Biochemist: The starting design is a nanobody against part of human spectrin beta chain, non-erythrocytic 5 (SPTBN5).

The target sequence is: TPTMEGSLEFKQHLLPGGRQPSSSSWDSCRGNLQGSSLSLFLDERMAAEKVASIALLDLTGARCERLRGRHGRKHTFSLRLTSGAEILFAAPSEEQAESWWRALGSTAA

The nanobody sequence is: DVQLVESGGGLVQPGGSLRLSCAASGFVFQSYAVGWFRQAPGKEREFIGGISWRGGVVYYAVSVKGRFTISRDNSKNTLYLQMNSLRPEDTAVYYCAAKTGFVYDLPSDYDYWGQGTLVTVSS

Folding the sequences together gives this model.
Amino acid sequence: TPTMEGSLEFKQHLLPGGRQPSSSSWDSCRGNLQGSSLSLFLDERMAAEKVASIALLDLTGARCERLRGRHGRKHTFSLRLTSGAEILFAAPSEEQAESWWRALGSTAA
Amino acid sequence: DVQLVESGGGLVQPGGSLRLSCAASGFVFQSYAVGWFRQAPGKEREFIGGISWRGGVVYYAVSVKGRFTISRDNSKNTLYLQMNSLRPEDTAVYYCAAKTGFVYDLPSDYDYWGQGTLVTVSS
Repeated sequence: TPTMEGSLEFKQHLLPGGRQPSSSSWDSCRGNLQGSSLSLFLDERMAAEKVASIALLDLTGARCERLRGRHGRKHTFSLRLTSGAEILFAAPSEEQAESWWRALGSTAA
Repeated sequence: DVQLVESGGGLVQPGGSLRLSCAASGFVFQSYAVGWFRQAPGKEREFIGGISWRGGVVYYAVSVKGRFTISRDNSKNTLYLQMNSLRPEDTAVYYCAAKTGFVYDLPSDYDYWGQGTLVTVSS
């Protein structure tokens, strides 16, 4: 049961229900994947203490796709949740983006 | 323990402006998405708009888009609603609310609610 964690940037492309936000920009977080859940935290301290996550994403039934440098970032992938929400992620490197994509894809299946 | 306290409501003429504040305490405000709702007499609570953790995502209801602006100041644990070009139909009690996760427009998804502040738009 792999655990994956690290720094990510994210951008909420679609809200729950598949609705478009009035505005959306990239933000930063620390991601933590355990089981079928991806937790996002404001920073490394909160992630290490597992305190006050900003989001807890249920990956059951989710779809994860590699992107090739969209929306102003290079090492990107997307996550479409069953709620209709779609989040774009950017990793610090192509290797980390690949690692996240593989980990998320195996969890979402 | 958790408190959300709205302020800034009052009587304003049509076409006027008003700024509402929502002071938060008792929880890690910066880790919550927050939103504004309103309820006019005899009507259901209506979503106005919401804003994510550091303001990266903002979503407005169609009825207020272009007239209202939501902002937050995490260093002061405060959410704001700037209301411009007010109309009589904007008359309502305005509530702030907070939830974990992404911005959403359903009241049942929100964990914490304020007591409300009355805004009356009348000549």

How does it sit?

Structural biologist: Its CDR2 backbone hydrogen-bonds along target Ser22, Ser23 and Ser25, while binder Trp53 and Phe102 rest on a largely hydrophobic strand surface. Salt bridges join binder Arg54 to target Asp27 and binder Asp105 to target Arg19, and CDR1 lies against target Leu42 and Ala52. Numbering runs sequentially along each chain, with no antibody scheme. All structures and outcomes here are computed predictions, unconfirmed by experiment.

Biochemist: The first round is D105Q. What does that replacement do?

Structural biologist: It changes the CDR3 aspartate that pairs with target Arg19. The variant scores below the parent sequence, meaning the best design so far. Gln105 only grazes target Leu15, Pro16 and Arg19, suggesting that a neutral amide cannot stand in for the negative charge.

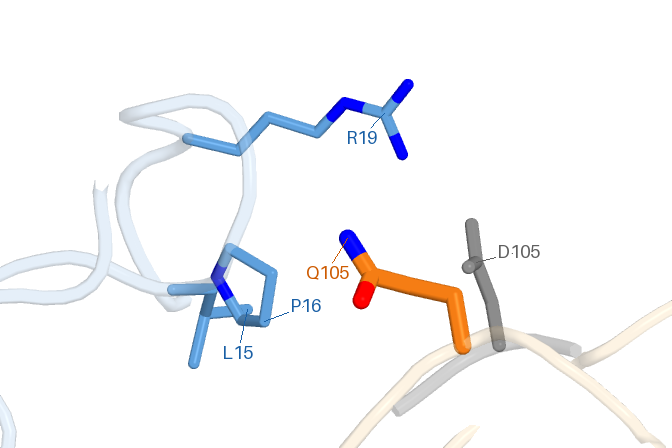
D105Q, with the old side chain in gray, the new one in orange and target Leu15, Pro16 and Arg19 in blue. These views use one predicted model apiece and draw its polar contacts as dashes; the discussion ignores those that don't recur across predictions.

Biochemist: What about W53K, in CDR2?

Structural biologist: Trp53 lies against target Phe10, Ile54 and Ala55 and hydrogen-bonds to the Ile54 backbone. Lysine scores far below the parent sequence. The nanobody can no longer be placed reliably, so its contacts are unknown, but a flexible, charged side chain probably suits this hydrophobic patch poorly.

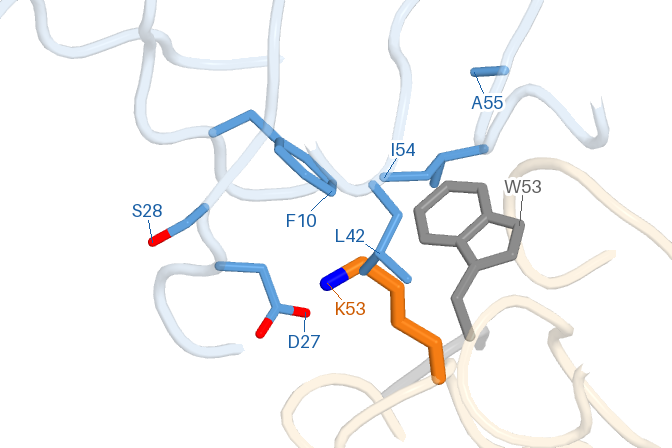
W53K among target Phe10, Asp27, Ser28, Leu42, Ile54 and Ala55.

Biochemist: And D105V?

Structural biologist: This again replaces the partner of target Arg19, and it scores below the parent sequence. Val105 makes no lasting contact, while binder Trp53 picks up target Asp27 and binder Arg54 loses its bond to the target Ser28 backbone. As with glutamine, the missing charge is the likely cost.

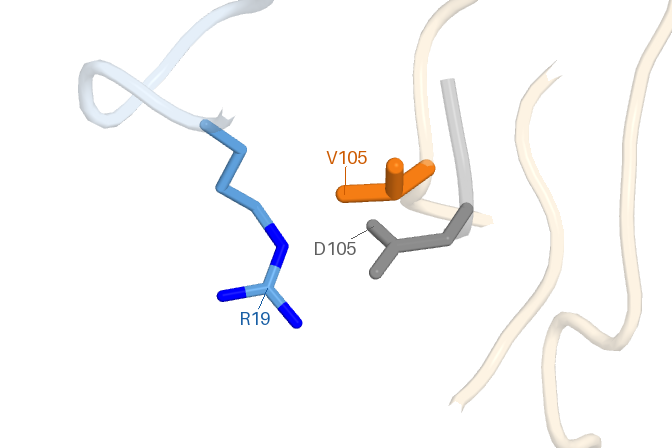
D105V beside target Arg19.

Biochemist: How does D105E compare?

Structural biologist: The reference is still aspartate, bridged to target Arg19. Glutamate scores above it and enters the parent sequence. Glu105 keeps the salt bridge and also lies against the arginine, so its extra methylene probably improves the fit while preserving the charge.

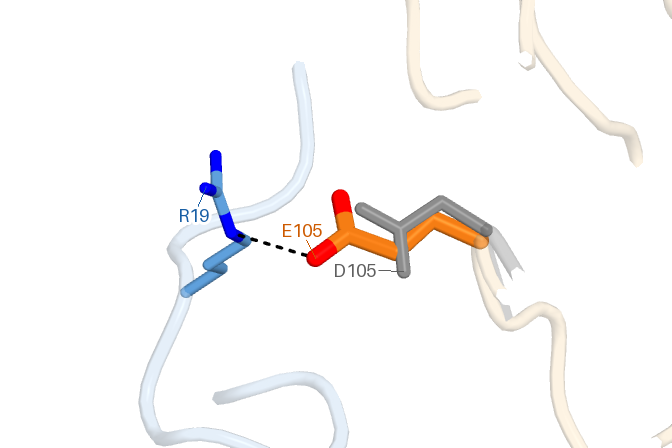
D105E beside target Arg19.

Biochemist: Nearby in CDR3, what happens with V103A?

Structural biologist: Val103 only brushes target Gln12, Leu15 and Pro16. With alanine, the design scores below the parent sequence. Ala103 stays in faint contact with Leu15 and Pro16. Elsewhere, binder Val57 settles against target Gln12, and binder Arg54 loses a hydrogen bond to the target Leu42 backbone. These small shifts offer no clear explanation.

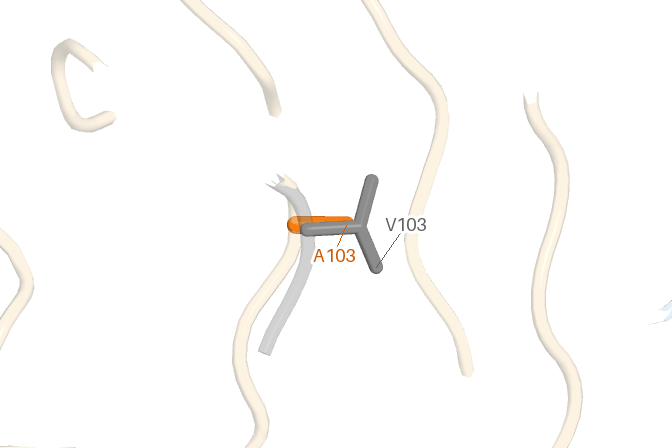
V103A, with no target residue near enough to draw.

Biochemist: And V103T?

Structural biologist: Threonine resembles that lightly touching valine, with a hydroxyl in place of a methyl. It too scores below the parent sequence. Thr103 just grazes target Leu15. Binder Trp53 gains packing but loses its bond to the target Ile54 backbone, and binder Arg54 loses its salt bridge to target Asp27, so the cost may arise in CDR2.

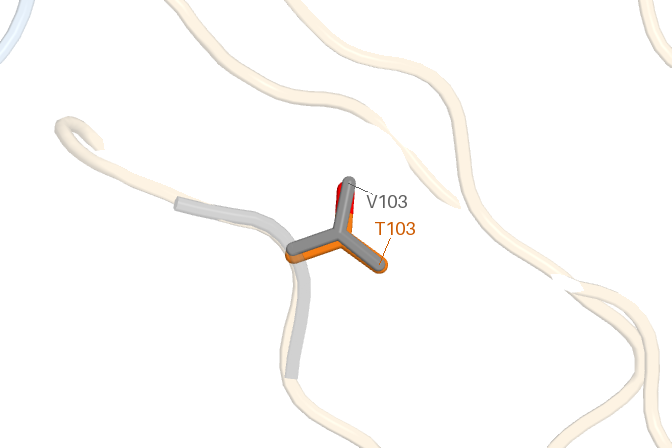
V103T, with no target residue within drawing range.

Biochemist: What does V103S give?

Structural biologist: It replaces the same valine at the edge of target Gln12, Leu15 and Pro16. Serine scores far above the parent sequence and is carried forward. Ser103 rests against Pro16, and binder Thr100 meets target Ile54. Binder Phe102 reaches target Leu40 and bonds through its backbone to Gln12, although some contacts elsewhere lapse. CDR3 may be seating better. Given alanine and threonine, neither small size nor a hydroxyl alone accounts for it.

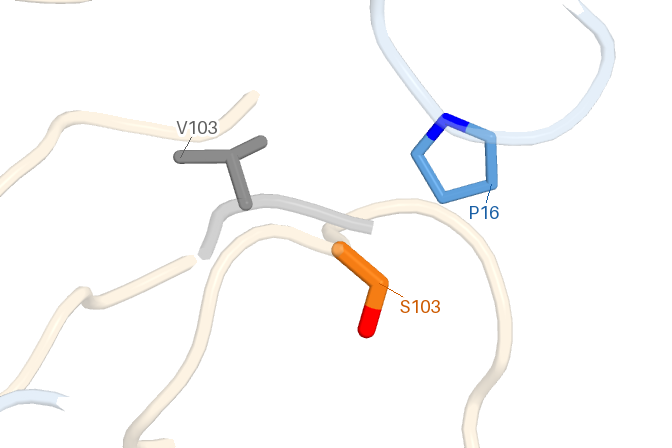
V103S next to target Pro16.

Biochemist: The next round combines V57Q, V58L and F102W. How does it fare?

Structural biologist: Binder Val57 skims target Gln12, Pro21, Ser23 and Ser24, and binder Val58 pairs backbone to backbone with target Ser22 and Ser23. Phe102 nestles among target Phe10, Gln12, Leu40, Ala55, Leu57 and Ile87. The combination scores far below the parent sequence.

Gln57 presses against target Gln12 and Pro21, and Leu58 keeps the backbone pairing. Trp102, however, loses target Leu40, Leu57 and the bond to Gln12. The larger ring may fit poorly, though its effect isn't isolated.

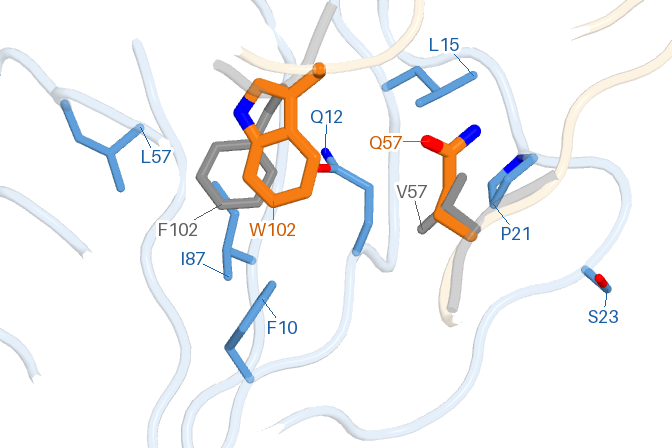
F102W and V57Q with target Phe10, Gln12, Leu15, Pro21, Ser23, Leu57 and Ile87.

Biochemist: What about W53F, R54N and Y59V, all in CDR2?

Structural biologist: Trp53 now contacts target Phe10, Leu42 and Ile54. Binder Arg54 bridges to target Asp27 and bonds to the Leu42 backbone, while Tyr59 covers target Leu15 and Pro21. This variant scores slightly below the parent sequence and isn't kept.

Phe53 and Val59 retain their predecessors' packing partners, and Asn54 hydrogen-bonds to Asp27 in place of the salt bridge. Preserving much of the chemistry may be why the drop is small.

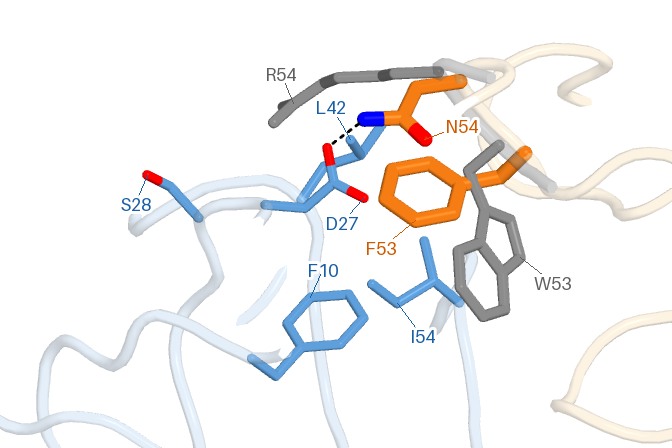
W53F and R54N with target Phe10, Asp27, Ser28, Leu42 and Ile54.

Biochemist: And V57S, Y59E and F102S together?

Structural biologist: Binder Val57 makes only glancing contact, Tyr59 lies on target Leu15 and Pro21, and Phe102 occupies the hydrophobic patch around target Ala55 and Ile87. The result scores far below the parent sequence, with no dependable placement on the target. Stripping out aromatic packing is a plausible cause, but no single replacement can be blamed.

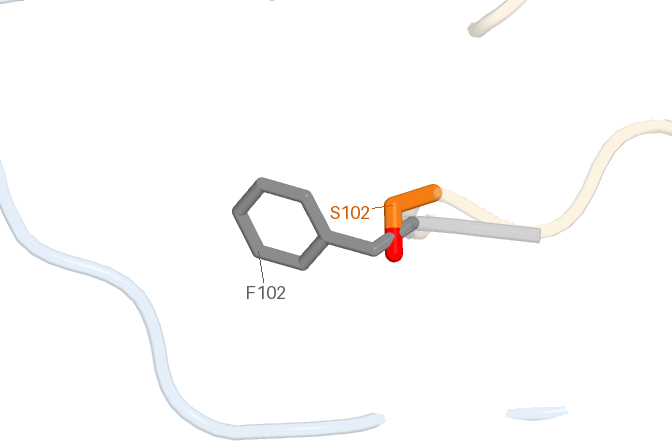
F102S, with the old binder laid onto the new pose and no target residue close enough to draw.

Biochemist: What comes of Q30R, V57T and V58T?

Structural biologist: Gln30, in CDR1, touches target Leu42 and Met46. Val57 still skims the surface, and Val58 holds the backbone pairing with target Ser22 and Ser23. This set scores above the parent sequence, and all three replacements are carried forward.

Thr58 keeps the pairing and adds a hydrogen bond to Ser23, while Thr57 remains peripheral. Arg30 keeps target Leu42 but comes near target Arg45, a potentially repulsive arrangement. The added bond may help, though the contributions can't be separated.

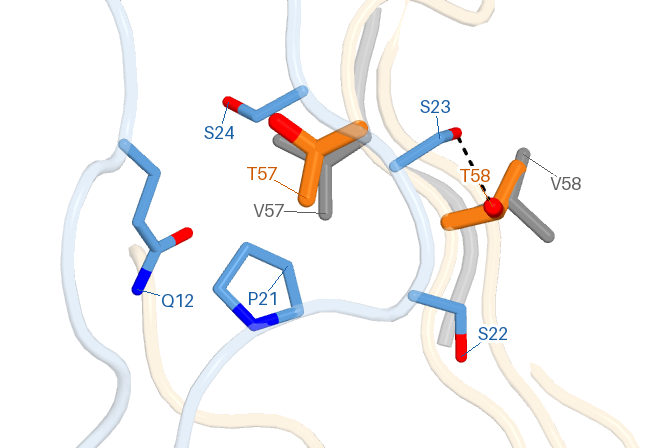
V58T and V57T alongside target Gln12, Pro21, Ser22, Ser23 and Ser24.

Biochemist: Back in CDR3, how does S103L do?

Structural biologist: In the current parent sequence, Ser103 only brushes target Pro16. Leucine scores below it, making just faint contact with target Gln12, Leu15 and Pro16, while contacts elsewhere come and go. The added bulk apparently buys little packing, but the contacts don't explain the preference for serine.

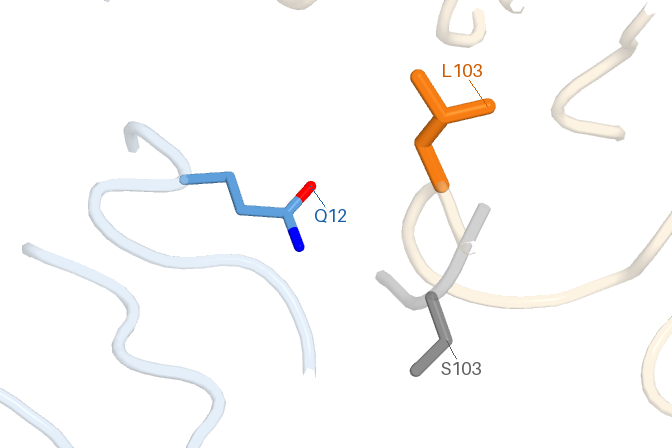
S103L near target Gln12, with the old binder laid onto the new pose.

Biochemist: What happens with T57H, Y59S and F102V?

Structural biologist: Thr57 lightly touches the target around Pro21, Tyr59 leans on target Leu15, and Phe102 fills its hydrophobic site. The variant scores far below the parent sequence, and its position on the target is uncertain. Both aromatic rings are again missing, which could explain it, although the histidine may also contribute.

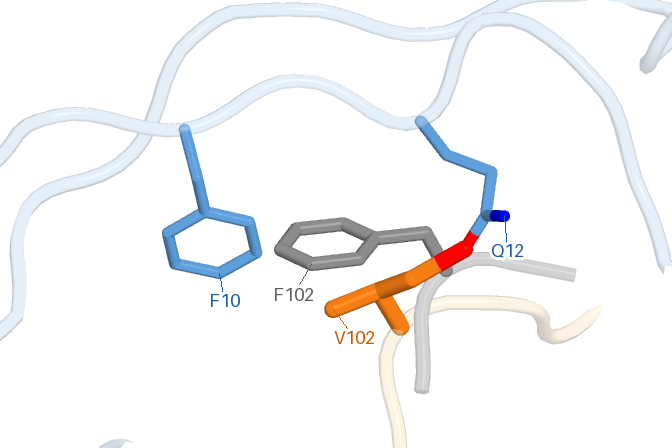
F102V near target Phe10 and Gln12, with the old binder laid onto the new pose.

Biochemist: And Y59N with T100L?

Structural biologist: Tyr59 rests on target Leu15, and Thr100, in CDR3, on target Ile54. The pair scores far below the parent sequence. Both new residues keep those partners, and Asn59 adds hydrogen bonds to target Ser22. However, binder Thr58 loses its side-chain bond to target Ser23, and binder Glu105 loses its salt bridge. Those losses may outweigh the gains, and either replacement could be responsible.

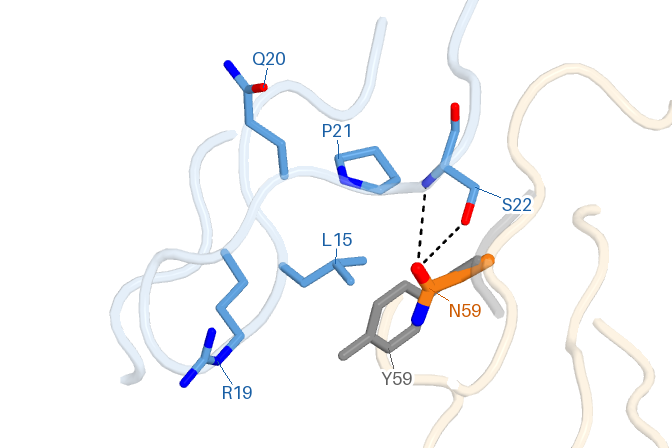
Y59N with target Leu15, Arg19, Gln20, Pro21 and Ser22.

Biochemist: Which design comes out best overall?

Structural biologist: The one carrying Q30R, V57T, V58T, V103S and D105E. It scores far above the start, and its interface is confidently predicted.

Its sequence is: DVQLVESGGGLVQPGGSLRLSCAASGFVFRSYAVGWFRQAPGKEREFIGGISWRGGTTYYAVSVKGRFTISRDNSKNTLYLQMNSLRPEDTAVYYCAAKTGFSYELPSDYDYWGQGTLVTVSS

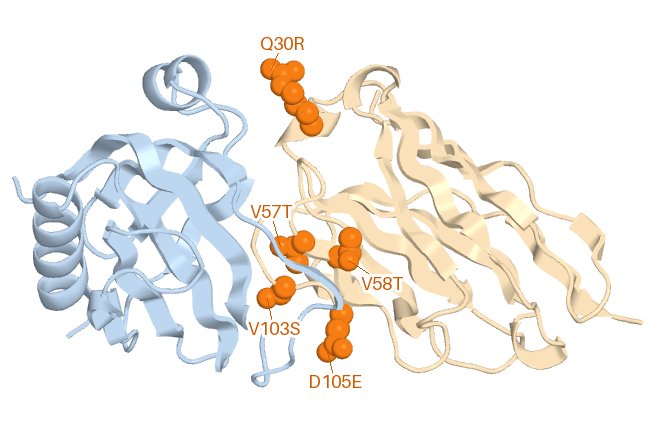
The whole final complex, with the target in pale blue, the binder in pale orange and side chains that differ from the start as orange spheres.

Biochemist: So what does this target want from a binder?

Structural biologist: The predictions favor aromatic side chains on its hydrophobic strands: binder Trp53 against target Phe10 and Ile54, and binder Phe102 among target Leu40, Ala55, Leu57 and Ile87. They favor an acid at binder position 105, preferably glutamate, facing target Arg19, and serine at binder position 103.

The best design also pairs binder Arg54 with target Asp27 and lays binder Tyr59 on target Leu15. Backbone bonds hold binder Gly56 and Thr58 to the target's serine-rich stretch, and binder Gly101 to target Ile54.

In the binder, the predictions argue against lysine at 53, neutral residues at 105, and alanine, threonine or leucine at 103. Replacing Phe102 or putting a small or charged polar residue at 59 also looks risky, though that evidence comes only from combined replacements.